# Shaping a nanobody against a bacterial HNH endonuclease

Target, a bacterial HNH endonuclease: MAMARHKSRRDFLTGEDFLKAEREKARKLRQTKWWRRKCASGICYYCGRKFKPSELTMDHLIPLAQGGKSVRENLVPACKECNNKKKYLMPWEWDEYLARLKGGTNES

Starting nanobody: QVQLQESGGGLVQAGGSLRLSCAASGNISSILAVGWYRQAPGKEREFVAGIYGSITKYADSVKGRFTISRDNAKNTVYLQMNSLKPEDTAVYYCAAYIDRGGLKYWGQGTQVTVSS

This is the structural model for those sequences.
Amino acid sequence: MAMARHKSRRDFLTGEDFLKAEREKARKLRQTKWWRRKCASGICYYCGRKFKPSELTMDHLIPLAQGGKSVRENLVPACKECNNKKKYLMPWEWDEYLARLKGGTNES
Amino acid sequence: QVQLQESGGGLVQAGGSLRLSCAASGNISSILAVGWYRQAPGKEREFVAGIYGSITKYADSVKGRFTISRDNAKNTVYLQMNSLKPEDTAVYYCAAYIDRGGLKYWGQGTQVTVSS
Repeated sequence: MAMARHKSRRDFLTGEDFLKAEREKARKLRQTKWWRRKCASGICYYCGRKFKPSELTMDHLIPLAQGGKSVRENLVPACKECNNKKKYLMPWEWDEYLARLKGGTNES
Repeated sequence: QVQLQESGGGLVQAGGSLRLSCAASGNISSILAVGWYRQAPGKEREFVAGIYGSITKYADSVKGRFTISRDNAKNTVYLQMNSLKPEDTAVYYCAAYIDRGGLKYWGQGTQVTVSS
């Protein structure tokens, strides 16, 4: 049974509507010069390895499902390997993974 | 910007129960997940249990005995510890994860001692 649409529809936002809006914002940001420049170095935010800029994905530091927004402060370039591990690891497992990856590869 | 205070530790006989509390204050809306860790004398700190949204996870050594839960009204995460063993003796710490970039905050810890 489809829900009837009312004039007061604007008074209610669903989680699905939020996610759709934030995904569209992310899609638009991927088309900007800002994002192209953020990927230009080819450096994955998480592992620090270098890739072709086209191989980097846009990743949300705070996930959309957890209320993260598609804003510049929440968006980082990530390689496929790190993006995949992020999908499967819980925050505490992911934190351990990051700690092991960052063993002295970055400046201090 | 997030402060954590553990409480509820103490001395208990083997087979007994304790409930630990991790009360959060400060910028609590930024907390993505909470984990419990423990560190016994001379050992590395080890993961015990975690809560992330509706998902909970446990270390194998505590499954079936420990339960993590959350009271959002009190901004507190609990660790119910049942069927305690001397091997559970440790300082227990909570950690709040702020984002997936590695930022987290630790509590000061609470001592749990299980006597045989």

The target site combines helix residues K86, P91, W92, E93, W94, D95 and L98 with loop residues Y45, Y46, L61, I62, P63, Q66, L89 and M90.

All structures and binding outcomes here are computed, not measured. Numbering is sequential along each chain rather than by an antibody scheme. Substitutions are in the binder, and the residues they contact belong to the target. Each trial modifies the incumbent, the best design so far.

## Trial 1: K57Y

Problem. The starting design has no reliable pose, so the contacts of its CDR2 residue K57 are unknown. Is K57Y predicted to help, hurt or be neutral?

Solution. Neutral. The pose remains uncertain, and the incumbent stays.

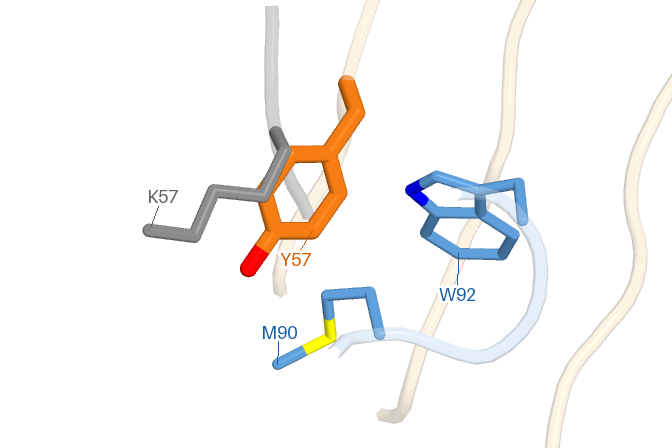
K57Y near target M90 and W92, with the old side chain gray, the new one orange and target residues blue. Dashes in these pictures mark polar contacts in a single prediction; some don't hold up in repeat predictions, and the text doesn't count them.

## Trial 2: Y52D + Y97E + G101E + G102A

Problem. These substitutions add three acids across CDR2 and CDR3, still without known contacts. Is the prediction better, worse or a tie?

Solution. Worse. No dependable pose emerges to explain why.

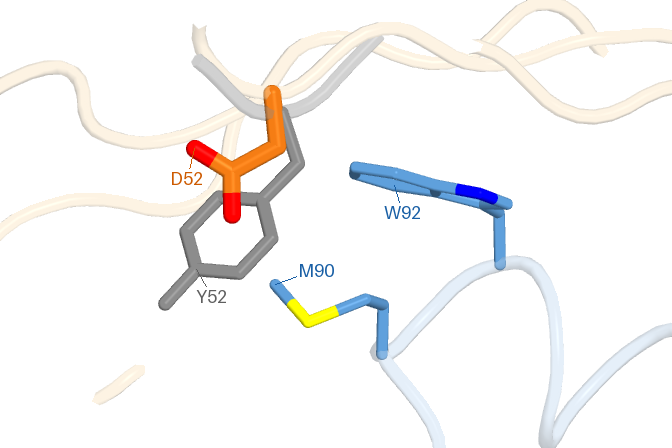
Y52D near target M90 and W92, with the old binder overlaid on the new pose.

## Trial 3: G50F

Problem. CDR2 glycine gains an aromatic ring. Would G50F strengthen the modelled grip?

Solution. No, it weakens it. The ring may be too bulky, but there is no trustworthy pose to check.

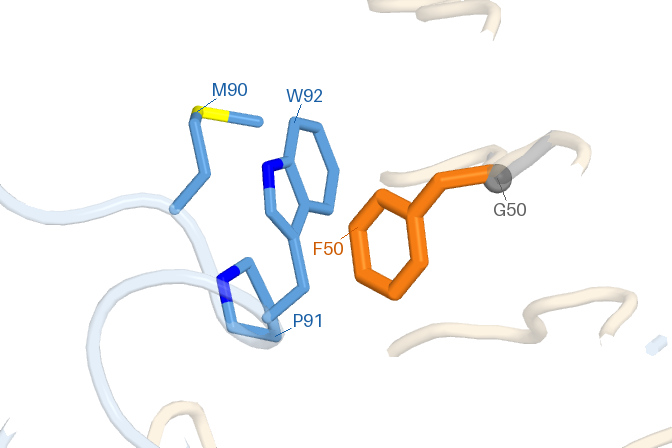
G50F near target M90, P91 and W92, with the old binder overlaid on the new pose.

## Trial 4: Y52L + Y97L + D99W + R100D

Problem. Two tyrosines become leucines, and CDR3's charges are rearranged. What is the verdict on predicted binding?

Solution. Unfavourable. The placement is still unresolved, and no single substitution can be blamed.

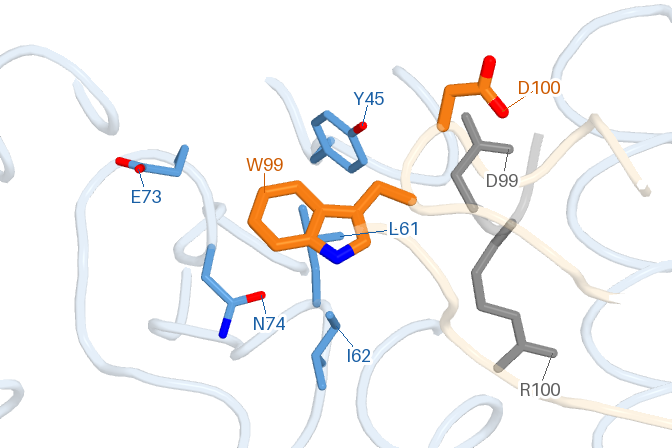
R100D and D99W near target Y45, L61 and I62, with the old binder overlaid on the new pose.

## Trial 5: I51T

Problem. CDR2 isoleucine, its contacts unknown, becomes smaller, polar threonine. Is I51T a predicted upgrade?

Solution. Yes, and it is carried forward. A credible pose appears, with T51 just brushing target W92. So faint a contact explains little; threonine may instead help CDR2 present its neighbouring side chains.

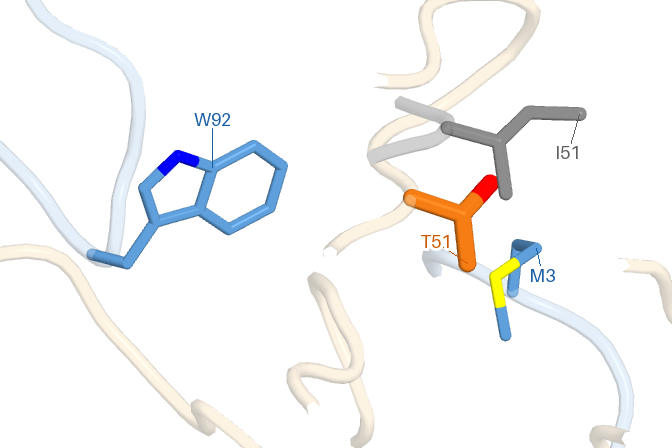
I51T near target M3 and W92.

## Trial 6: Y52E

Problem. CDR2's Y52 rests against target M90, P91 and W92. Rate Y52E for predicted binding: helps, hurts or neutral?

Solution. It hurts, and the pose becomes uncertain. Glutamate probably cannot replace a broad ring on this hydrophobic patch.

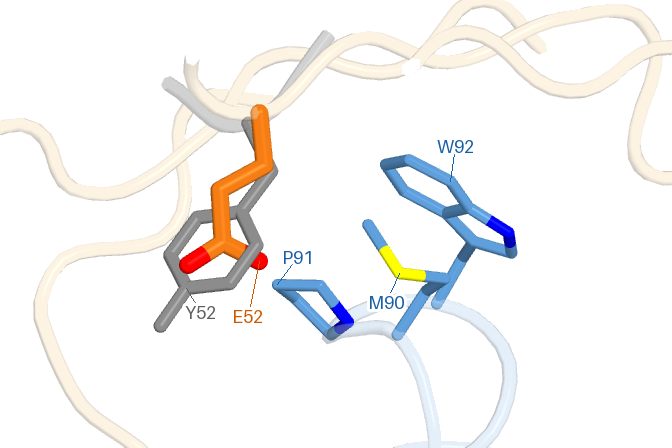
Y52E near target M90, P91 and W92.

## Trial 7: L32S + T51S + I55A + K57D

Problem. CDR1's L32 contacts target Q66. In CDR2, T51 grazes W92, I55 meets M90, and K57 lies against both. Is the prediction better, worse or a tie?

Solution. Far worse, with no reliable pose. Shortening all four side chains plausibly removes too much packing surface.

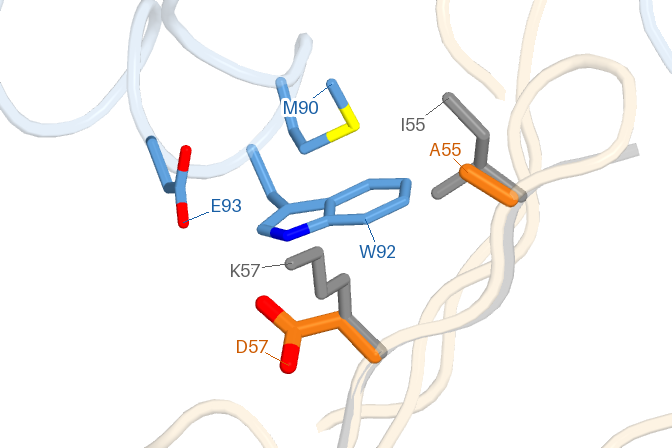
K57D and I55A near target M90, W92 and E93, with the variant overlaid on the earlier pose.

## Trial 8: S30Q + L32F + Y52L + I55Y

Problem. The backbone of CDR1's S30 hydrogen-bonds to target R5. L32 meets Q66, Y52 covers M90 through W92, and I55 touches M90. Would these substitutions strengthen the modelled grip?

Solution. No, they weaken it greatly, and the pose is lost. Removing the Y52 ring or crowding positions 32 and 55 could be responsible.

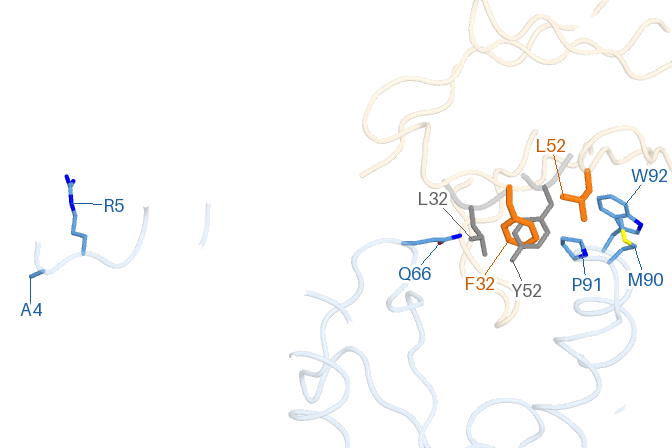
Y52L and L32F near target R5, Q66, M90, P91 and W92.

## Trial 9: R100M

Problem. CDR3's R100 lies against target K86 and W94 and hydrogen-bonds to the backbones of K86 and L89. Its own backbone bonds to W94 and the L61 backbone. What is the predicted verdict on R100M?

Solution. Strongly favourable, and M100 joins the incumbent. It gives up the side-chain hydrogen bonds, keeps those from its backbone, and extends its packing to L61, P63 and P91. This largely hydrophobic pocket probably prefers a flexible, uncharged chain to a positive charge beside target K86.

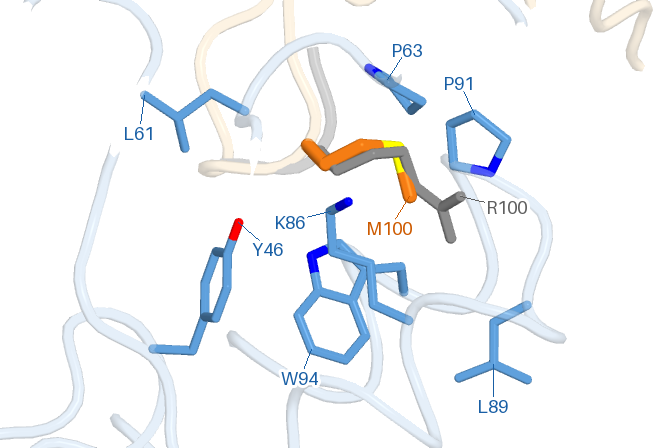
R100M among target L61, P63, K86, L89, P91 and W94.

## Trial 10: I98V

Problem. CDR3's I98 only skims target I62. Is I98V a predicted upgrade?

Solution. No, it is a downgrade. Valine keeps the same faint contact, so the interface offers no explanation.

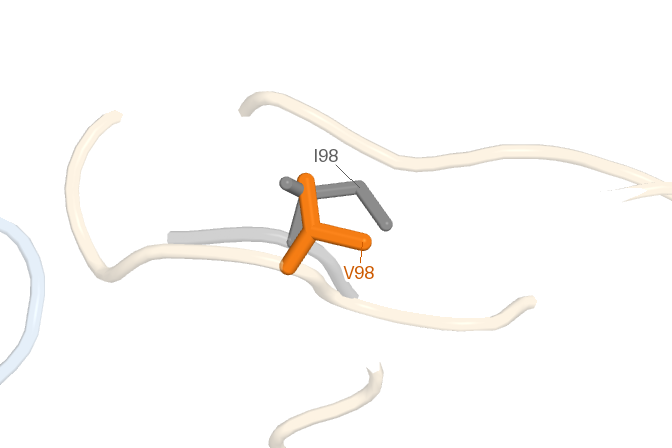
I98V, with no target residue close enough to be drawn.

## Trial 11: S29P + I31R + Y52N + K57R

Problem. In CDR1, S29 grazes target A2 and I31 contacts M1. Y52 now spans Q66, M90, P91 and W92, while K57 meets M90 and W92. Are these substitutions predicted to help, hurt or be neutral?

Solution. They hurt badly, leaving no dependable pose. Losing Y52 is again a suspect, though proline or the added charge may also disturb CDR1.

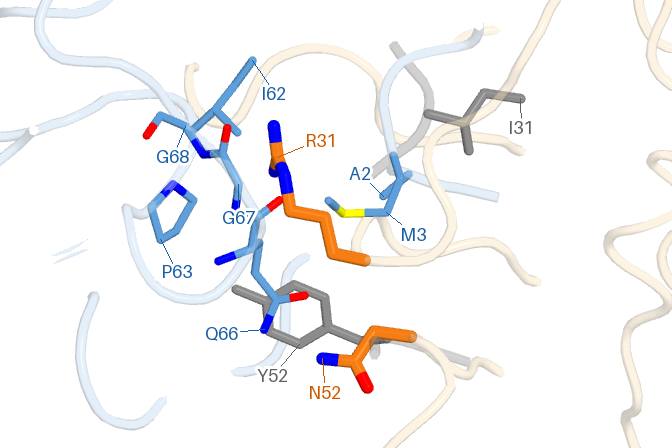
Y52N and I31R near target A2, M3, P63 and Q66, with the variant overlaid on the earlier pose.

## Trial 12: G101V

Problem. CDR3's G101 lightly touches target Y45, Y46, L61 and L98. Does G101V come out better, worse or tied in the prediction?

Solution. Far worse, and the pose dissolves. Despite the hydrophobic surroundings, the loop may need glycine's small size or backbone freedom.

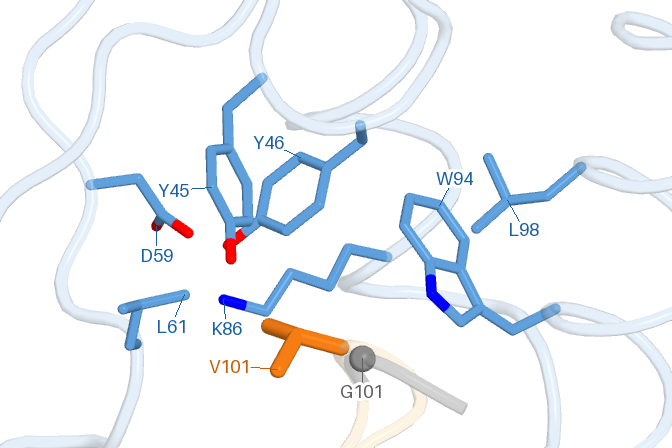
G101V near target Y45, Y46, L61 and L98.

## Trial 13: S29V + Y52V + D99V + M100Q

Problem. S29 brushes target A2, Y52 covers Q66 and M90 through W92, D99 leans on L61, and M100 fills the pocket beside W94. Would these substitutions strengthen the modelled grip?

Solution. No, they weaken it sharply, and the placement becomes unreliable. Losing the ring and putting a polar amide in the pocket are both plausible causes.

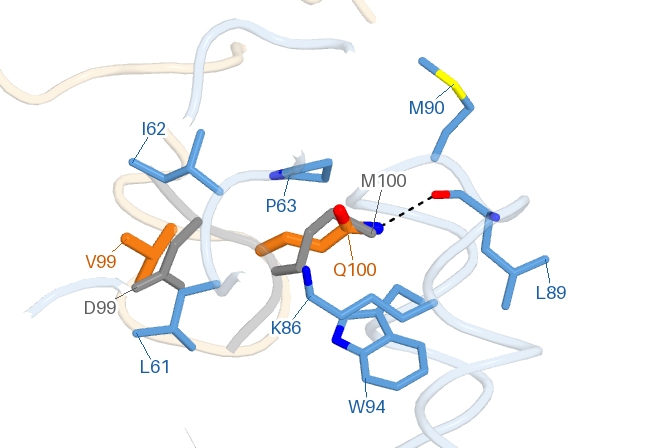
M100Q and D99V near target L61, P63, K86 and W94.

## Trial 14: A33V

Problem. CDR1's A33 sits against target P91. What is the verdict on A33V for predicted binding?

Solution. Strongly unfavourable, with no credible pose. The fit against proline is probably too close for two extra methyl groups.

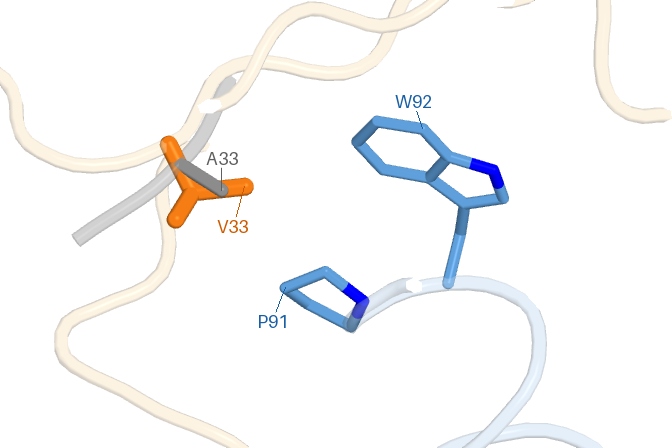
A33V near target P91 and W92, with the variant overlaid on the earlier pose.

## Trial 15: Y97W

Problem. CDR3's Y97 packs against target P91, W92 and D95. Is Y97W a predicted upgrade?

Solution. No, it is a sideways move, and the incumbent stays. Tryptophan keeps those contacts and adds a hydrogen bond to D95, but binder K57 loses touch with M90. The gain and loss may cancel.

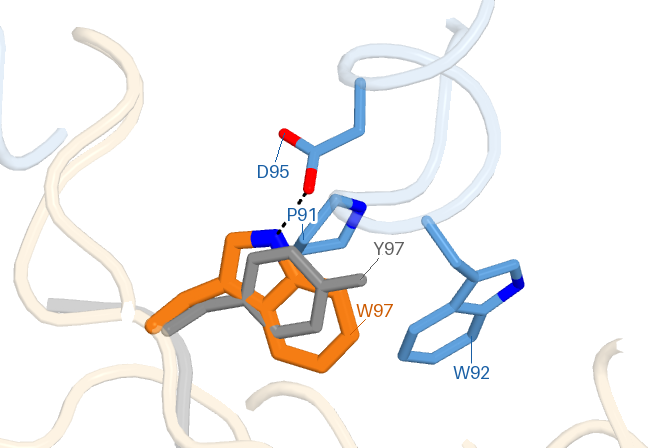
Y97W near target P91, W92 and D95.

## Trial 16: G50L

Problem. CDR2's G50 just reaches target W92. Rate G50L for predicted binding: helps, hurts or neutral?

Solution. It hurts greatly, and no reliable pose survives. Together with G50F, this suggests little room for a large side chain.

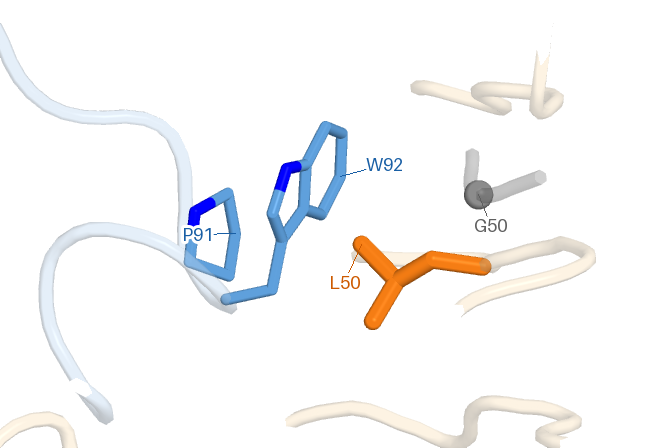
G50L near target P91 and W92.

## Trial 17: I28W + T56I + K57N + Y97W

Problem. Neither I28 in CDR1 nor T56 in CDR2 has a steady target contact. K57 meets M90 and W92, and Y97 meets P91, W92 and D95. Is the prediction better, worse or a tie?

Solution. Better, and all four are kept. The pose shifts. N57 packs against and hydrogen-bonds to W92 but no longer meets M90, while W97 keeps its packing and bonds to D95. W28 and I56 make no steady contact, and M100 stops packing against L61. Since Y97W alone ties, the gain probably needs at least one of the other substitutions, but none is tested separately.

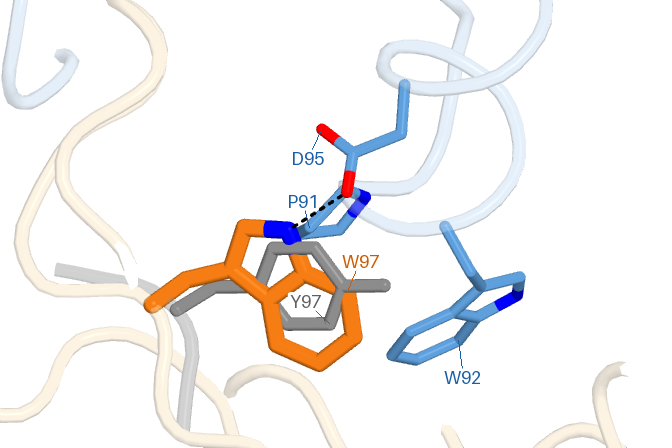
Y97W, one of this trial's substitutions, near target P91, W92 and D95.

## The final design

The overall best carries I28W + I51T + T56I + K57N + Y97W + R100M. It has a confidently modelled interface and is predicted to bind far better than the start.

Final sequence: QVQLQESGGGLVQAGGSLRLSCAASGNWSSILAVGWYRQAPGKEREFVAGTYGSIINYADSVKGRFTISRDNAKNTVYLQMNSLKPEDTAVYYCAAWIDMGGLKYWGQGTQVTVSS

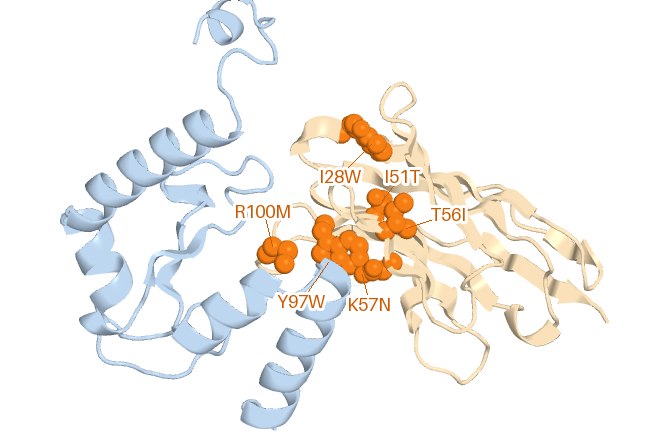
The final complex, with the target pale blue, the binder pale orange and side chains that differ from the start as orange spheres.

## What this target wants

The predictions favour close, largely nonpolar cover over target M90, P91 and W92. Binder Y52 and an aromatic at 97, either tyrosine or tryptophan, provide broad rings, supported by A33, I55 and framework F47. Binder L32 covers target P63 and Q66.

They also favour hydrophobic methionine over arginine at binder position 100, nestled among target P63, K86, P91 and W94, with backbone hydrogen bonds to L61 and W94. Binder D99 rests on L61 alongside it.

Polar links complete the modelled interface: binder N57 bonds to target W92, while W97 and K104 engage D95 through a hydrogen bond and a salt bridge, respectively. Threonine at binder position 51 and isoleucine at 98 are preferred despite little direct contact.

The predictions disfavour added bulk at binder A33, G50 and G101. They also argue against giving up the Y52 ring: every variant lacking it fares worse, although only Y52E tests that position alone.